Interviewer: How does a nanobody grip a site made of greasy helical side chains and an aromatic-rich loop, while still satisfying the polar groups among them? The target is a Bro-N domain-containing protein from Ktedonobacter sp.

Target sequence: MTNEPEQLHTSPFDATRQTTTEGGEYWSARDLAKLLSYSTWQKFQKVILQAQKACEQSGQAVADHFNHQVKMVPIGSGAQRNREDYQLSRYACYLLVQSKTYFTHFISS

Starting nanobody: EVQLVESGGGLVQTGDSLRLSCAASGSSSLILFMAWFRQAPGKQRELVARVDLFGITEYADFAKVRFTISRDTAKQTVYLQMSSLRPEDTAVYYCAVQTPRGPYWGQGTQVTVSS

The predicted pose of the binder on its target:
Amino acid sequence: MTNEPEQLHTSPFDATRQTTTEGGEYWSARDLAKLLSYSTWQKFQKVILQAQKACEQSGQAVADHFNHQVKMVPIGSGAQRNREDYQLSRYACYLLVQSKTYFTHFISS
Amino acid sequence: EVQLVESGGGLVQTGDSLRLSCAASGSSSLILFMAWFRQAPGKQRELVARVDLFGITEYADFAKVRFTISRDTAKQTVYLQMSSLRPEDTAVYYCAVQTPRGPYWGQGTQVTVSS
Repeated sequence: MTNEPEQLHTSPFDATRQTTTEGGEYWSARDLAKLLSYSTWQKFQKVILQAQKACEQSGQAVADHFNHQVKMVPIGSGAQRNREDYQLSRYACYLLVQSKTYFTHFISS
Repeated sequence: EVQLVESGGGLVQTGDSLRLSCAASGSSSLILFMAWFRQAPGKQRELVARVDLFGITEYADFAKVRFTISRDTAKQTVYLQMSSLRPEDTAVYYCAVQTPRGPYWGQGTQVTVSS
């Protein structure tokens, strides 16, 4: 008796998928940054900016794919800080993965 | 660290088919791309085909009609189905994978197509 293939073979990327109340899928940019091994959020934010430009240049609405999120989070003793994230579409994740830095390694001989 | 085990190469005649396989094993790092490259004697290594974690493929012009790349995510295995082989397809074929921590290459498997 085989289990559902998706449950047995979920990649780390698929495992972080979230669902809106309407059933749409999205990924947290914070989660994706960790999966892609970025050492700081700020480094990944630069990649997000580049992906947003690529999205816009392809004629896609950036807000449909990179839904900006900001939440005030406590940092101790009553102080709070803005913590930003994005709810990413699958297309946004594709653009972020397609960064030229990773592709360059495959092209060199 | 990812280890790559290639198989399926060999000596065949013009017009034959071959299926190359490459299984990735090692750490549970996310594999962003799996690909096949080839290198003929005296030539630069060139991309044959690649498939990303979303299933999107890209082929070199010489491969578009005759070769098919596929990925079995469950086995972390990439295949290259080569059809209608020609002598100019003679090369060492390399499996490659890209993870966030860098690329990994197989040792290569020889494909030789005789006239």

Designer: The structures, and every verdict on whether an edit helps, hurts or preserves binding, come from computation rather than measurement. Numbering runs sequentially along each chain, with no antibody scheme. At the start, the binder's CDR2 meets the target's helices, while parts of CDR1, CDR3 and the framework meet the loop. Each candidate is compared with the template, the best design so far.

Interviewer: How does F54Q, in CDR2, affect complex formation?

Designer: It is predicted to be strongly disfavoured. The binder's F54 lies against target F13, R90, C93, Y94 and V97. With glutamine, no reliable binding pose emerges, probably because a polar amide is a poor substitute for a ring in this largely nonpolar patch.

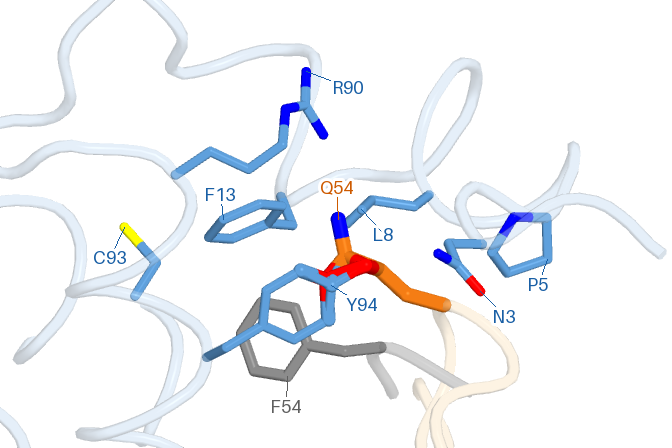
F54Q beside target F13, R90, C93 and Y94, with the old side chain gray, the new one orange and target residues blue. Throughout, dashed lines are the polar contacts of just the one model drawn; some don't hold up in repeat predictions, and the text doesn't count them.

Interviewer: What is the expected effect of L32A/L53K?

Designer: It is expected to diminish binding greatly. L32 in CDR1 touches target L36 and V97, and L53 in CDR2 touches target F13. The candidate has no dependable placement. Lost bulk or a charge beside a ring could be responsible, but the edits come together.

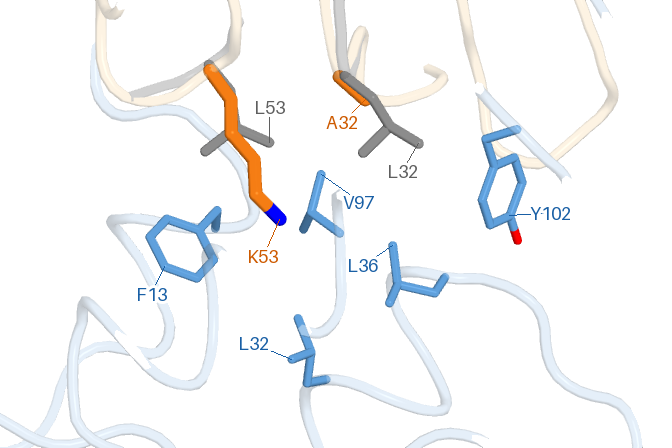
L32A/L53K laid onto the earlier design's pose, near target F13, L36, V97 and Y102.

Interviewer: Would P100Y make a stronger or weaker binder?

Designer: Weaker, by prediction. This CDR3 proline rests on target L36, and the tyrosine version finds no convincing pose. Proline may hold the loop in shape, or tyrosine may be too large.

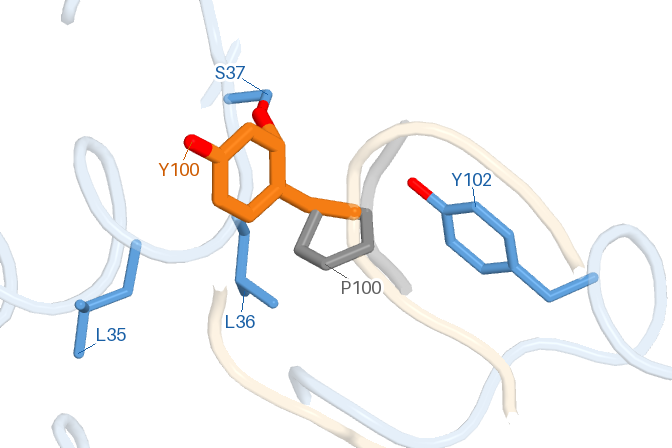
P100Y near target L35, L36, S37 and Y102.

Interviewer: Gain, loss or no change from L53N?

Designer: A predicted loss. Leucine's contact with target F13 gives way to an uncertain pose. Asparagine is similar in size but polar, which suggests that this position needs nonpolar character.

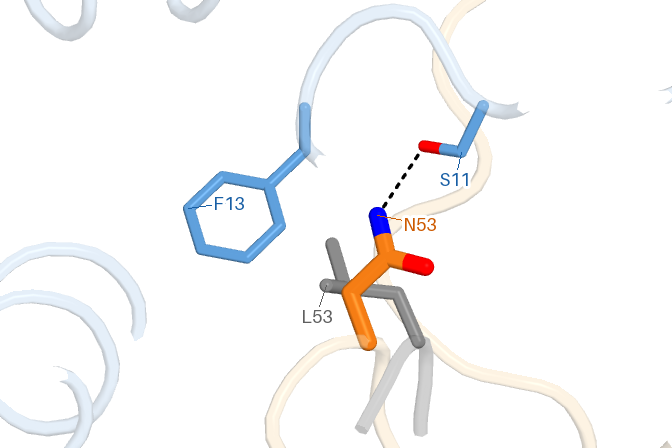
L53N near target S11 and F13.

Interviewer: What does G102N do to the strength of the complex?

Designer: It strengthens it in the model, and becomes the template. Neither residue at this CDR3 position touches the target consistently, so contacts don't explain the gain. Replacing glycine might restrain the loop.

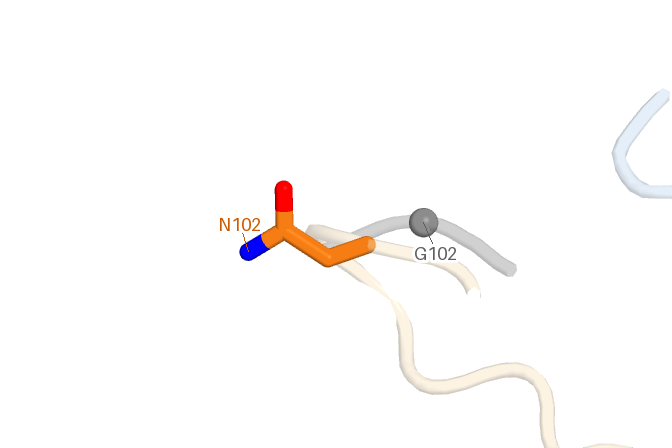
G102N, with no target residue close enough to draw.

Interviewer: And complex formation with F54G?

Designer: Predicted to be heavily disfavoured. Glycine removes the ring from the target patch around F13, Y94 and V97, and no trustworthy pose remains. Since glutamine also fares badly, the ring's own packing seems to matter.

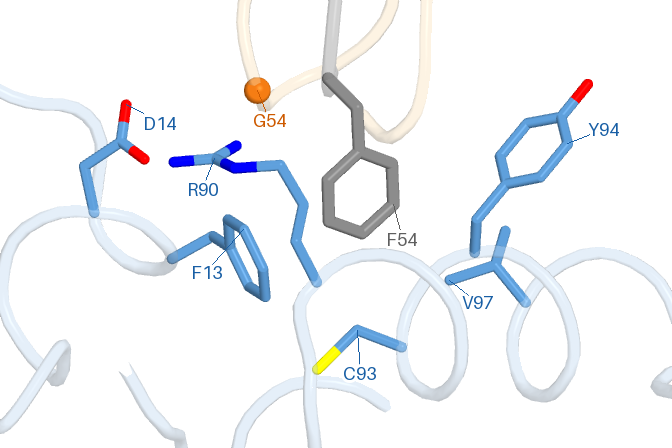
F54G near target F13, R90, C93, Y94 and V97.

Interviewer: What should we expect from L32N/L53I?

Designer: Much diminished binding is expected. In this template, binder L32 sits against target L36 and Y102, and L53 against target F13. The candidate cannot be placed with confidence. Isoleucine stays hydrophobic, so I suspect the polar asparagine, though neither edit is isolated.

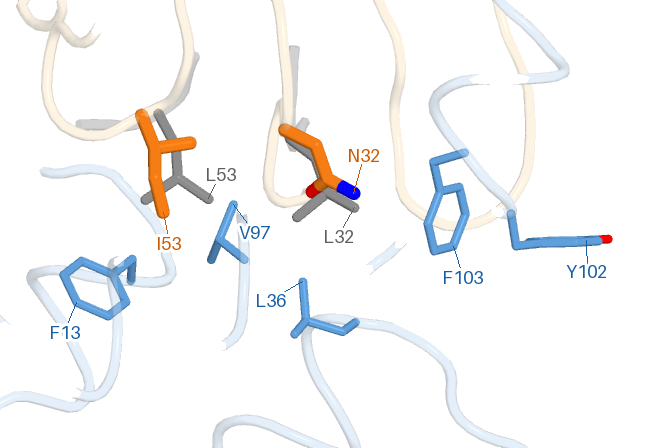
L32N/L53I near target F13, L36, V97, Y102 and F103.

Interviewer: Stronger or weaker with R101K?

Designer: Neither; predicted binding is comparable, and the template keeps arginine. Both long, positive side chains reach from CDR3 to target S37. Binder F33 loses its contact with target F103, and binder F37 with target F106, at no evident overall cost.

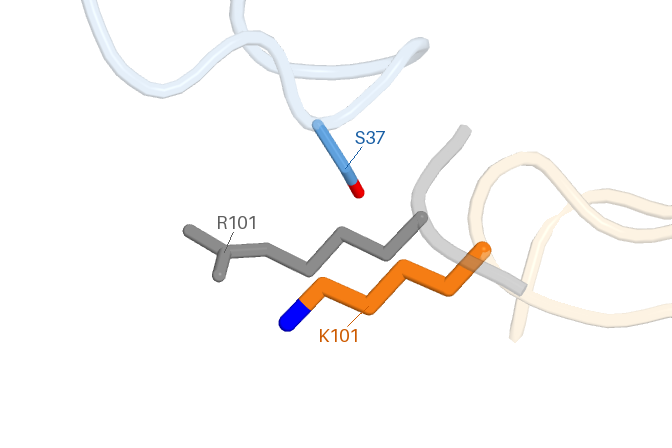
R101K beside target S37.

Interviewer: Is L32F a gain or a loss?

Designer: A large computed loss. Leucine fits against target L36 and Y102, whereas phenylalanine leaves the pose unresolved. Hydrophobicity alone appears insufficient. A need for leucine's size and shape would also fit the paired edits with alanine and asparagine.

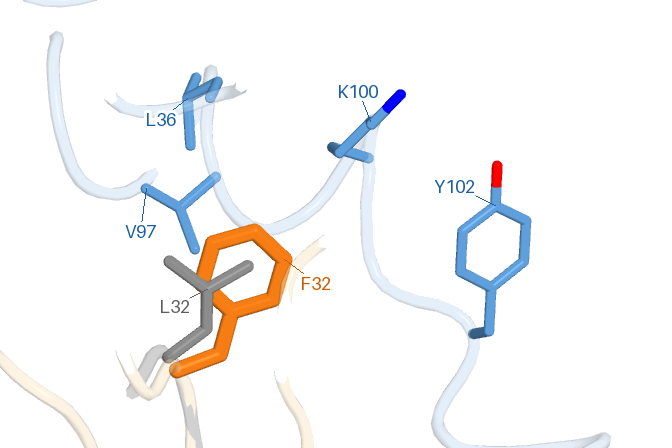
L32F near target L36, V97, K100 and Y102.

Interviewer: What does E58I/P103V do to the complex?

Designer: It is predicted to strengthen it, and both edits enter the template. Position 58 in CDR2 has no lasting target contact before or after. In CDR3, P103 lies on target F106, while V103 meets target Y102 and F103. The pose shifts, bringing binder F33 to target Q98 and binder Q98 to target T101. Valine plausibly suits those rings, but neither edit can take the credit alone.

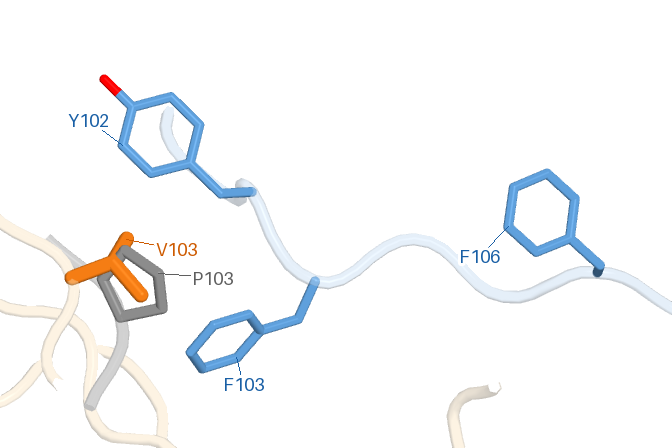
P103V near target Y102, F103 and F106.

Interviewer: How does T57A affect complex formation?

Designer: It is predicted to be favoured, so alanine is carried forward. Neither side chain at this CDR2 position holds a target contact. Elsewhere, framework R45 and L47 gain backbone-to-backbone hydrogen bonds with target I107 and H105 respectively, and framework E46 meets target F106. The effect looks indirect, and how it arises is unclear.

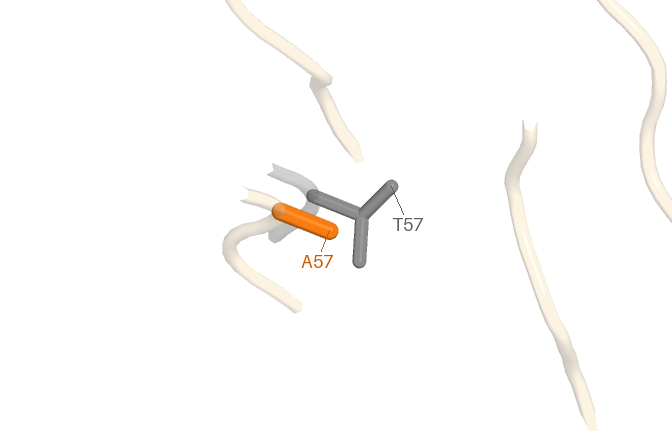
T57A, with no target residue near enough to show.

Interviewer: What is the expected effect of F33Y?

Designer: It is expected to reduce binding. F33 in CDR1 nestles against target V97, Q98, T101 and F103, and tyrosine keeps all but Q98. The framework's backbone bonds to target H105 and I107 also disappear, as does binder L47's contact with target T104. The added hydroxyl may nudge the target's loop out of place.

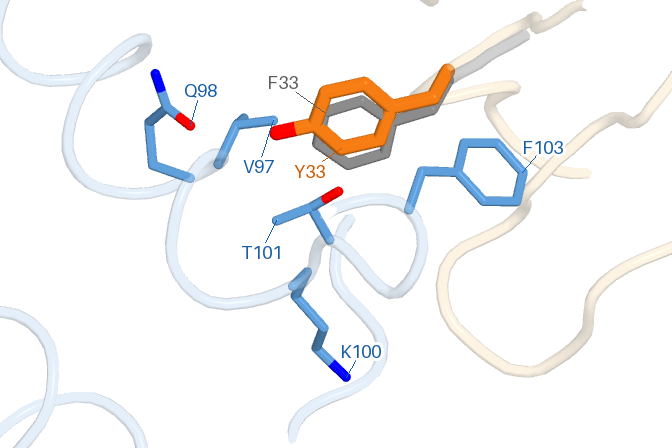
F33Y among target V97, Q98, K100, T101 and F103.

Interviewer: Would D52S bind more strongly or more weakly?

Designer: More weakly, as modelled. D52 in CDR2 leans on target Y94 and hydrogen-bonds to target Q98. Serine only grazes Y94 and lacks that bond. Binder R50 also loses its bond to target Q98, and binder L53 its contact with target V97. Aspartate's reach and carboxylate probably organise this polar cluster.

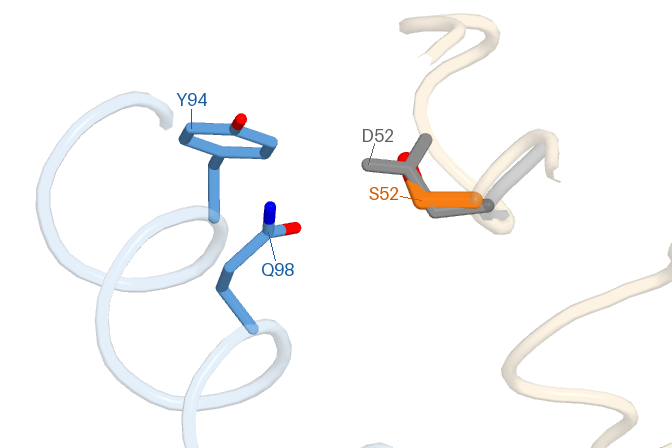
D52S near target Y94 and Q98.

Interviewer: Gain, loss or no change from R50K/A96L?

Designer: A large predicted loss. R50 in CDR2 hydrogen-bonds to target Q98 and the backbone of target F103, and lies along target T101 and F103. Lysine keeps no stable contact. A96 in CDR3 touches target F103, whereas leucine merely brushes target Y102. Framework contacts with target F106 and I107 go too. Lysine lacks arginine's broad hydrogen-bonding head and leucine may crowd the loop, but their effects can't be separated.

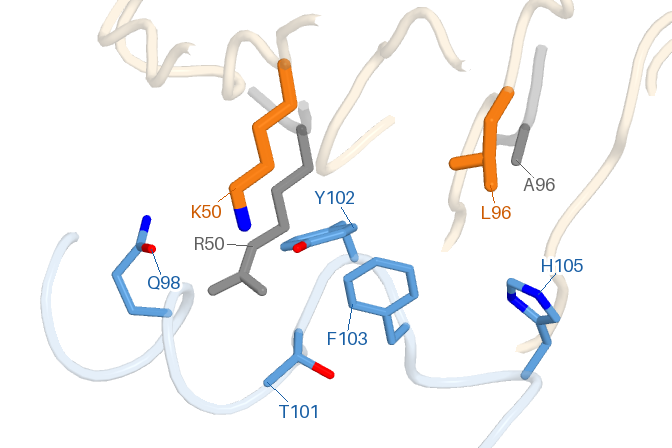
R50K/A96L near target Q98, T101, Y102, F103 and H105.

Interviewer: What does D52V do to the strength of the complex?

Designer: It weakens it sharply in the prediction. Aspartate's contacts with target Y94 and Q98 give way to no credible pose. Valine's side chain cannot hydrogen-bond, so, as with serine, losing the link to target Q98 is a likely cause.

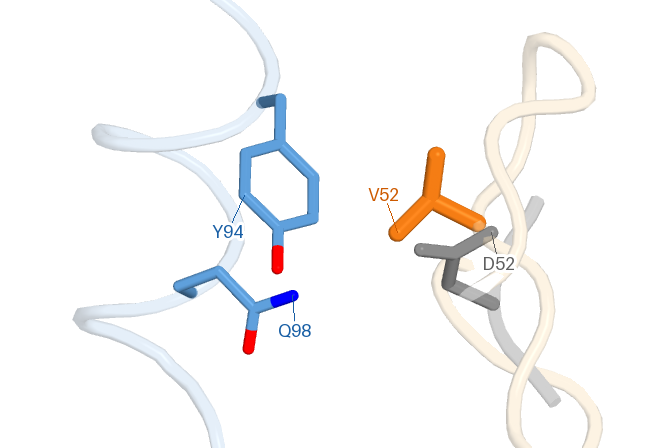
D52V near target Y94 and Q98.

Interviewer: And complex formation with D52P/A96S?

Designer: Predicted to be strongly disfavoured, with no settled pose. Proline removes the carboxylate that bonds to target Q98 and may distort CDR2, while serine puts a hydroxyl where alanine meets target F103. The other edits at 52 make proline a suspect, without clearing serine.

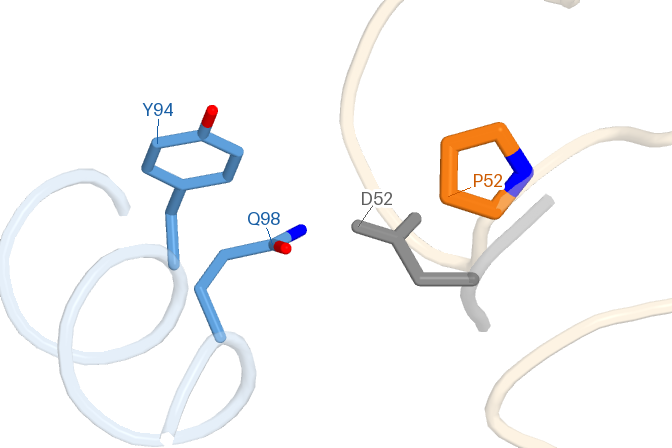
D52P near target Y94 and Q98.

Interviewer: Which design comes out best overall?

Designer: The one carrying T57A/E58I/G102N/P103V. It is predicted to bind far better than the start, with moderate confidence in its modelled interface.

Final nanobody: EVQLVESGGGLVQTGDSLRLSCAASGSSSLILFMAWFRQAPGKQRELVARVDLFGIAIYADFAKVRFTISRDTAKQTVYLQMSSLRPEDTAVYYCAVQTPRNVYWGQGTQVTVSS

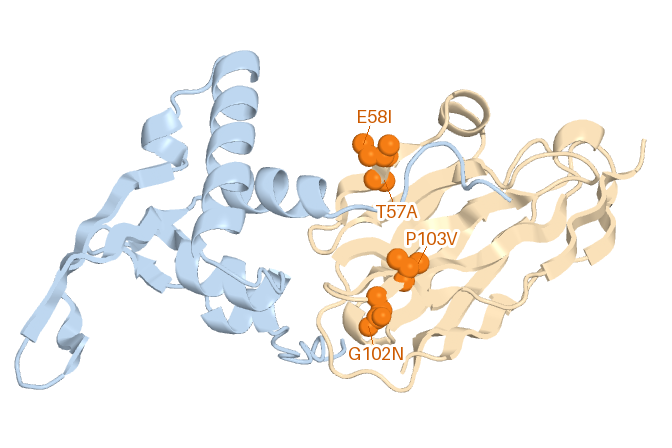
The whole final complex, with the target pale blue, the binder pale orange and side chains that differ from the start as orange spheres.

Interviewer: So what does this target want from a binder?

Designer: The predictions favour nonpolar side chains fitted closely to its helices: the binder's F54 in the patch around target F13, Y94 and V97, L53 beside it, and L32 and P100 on target L36. The target's Q98 is best served by hydrogen bonds from binder D52 and probably R50, though that arginine is only changed in a pair.

Along the target's loop, the favoured design sets binder F33, A96 and V103 against target F103, and pairs the framework backbone with target H105 and I107. Binder position 101 accepts arginine or lysine, and positions without direct contact, such as 57 and 102, can still improve predicted binding.

The predictions argue against losing the ring at binder position 54, a polar residue at 53, bulky rings at 32 or 100, a hydroxyl on F33, and giving up the aspartate at 52.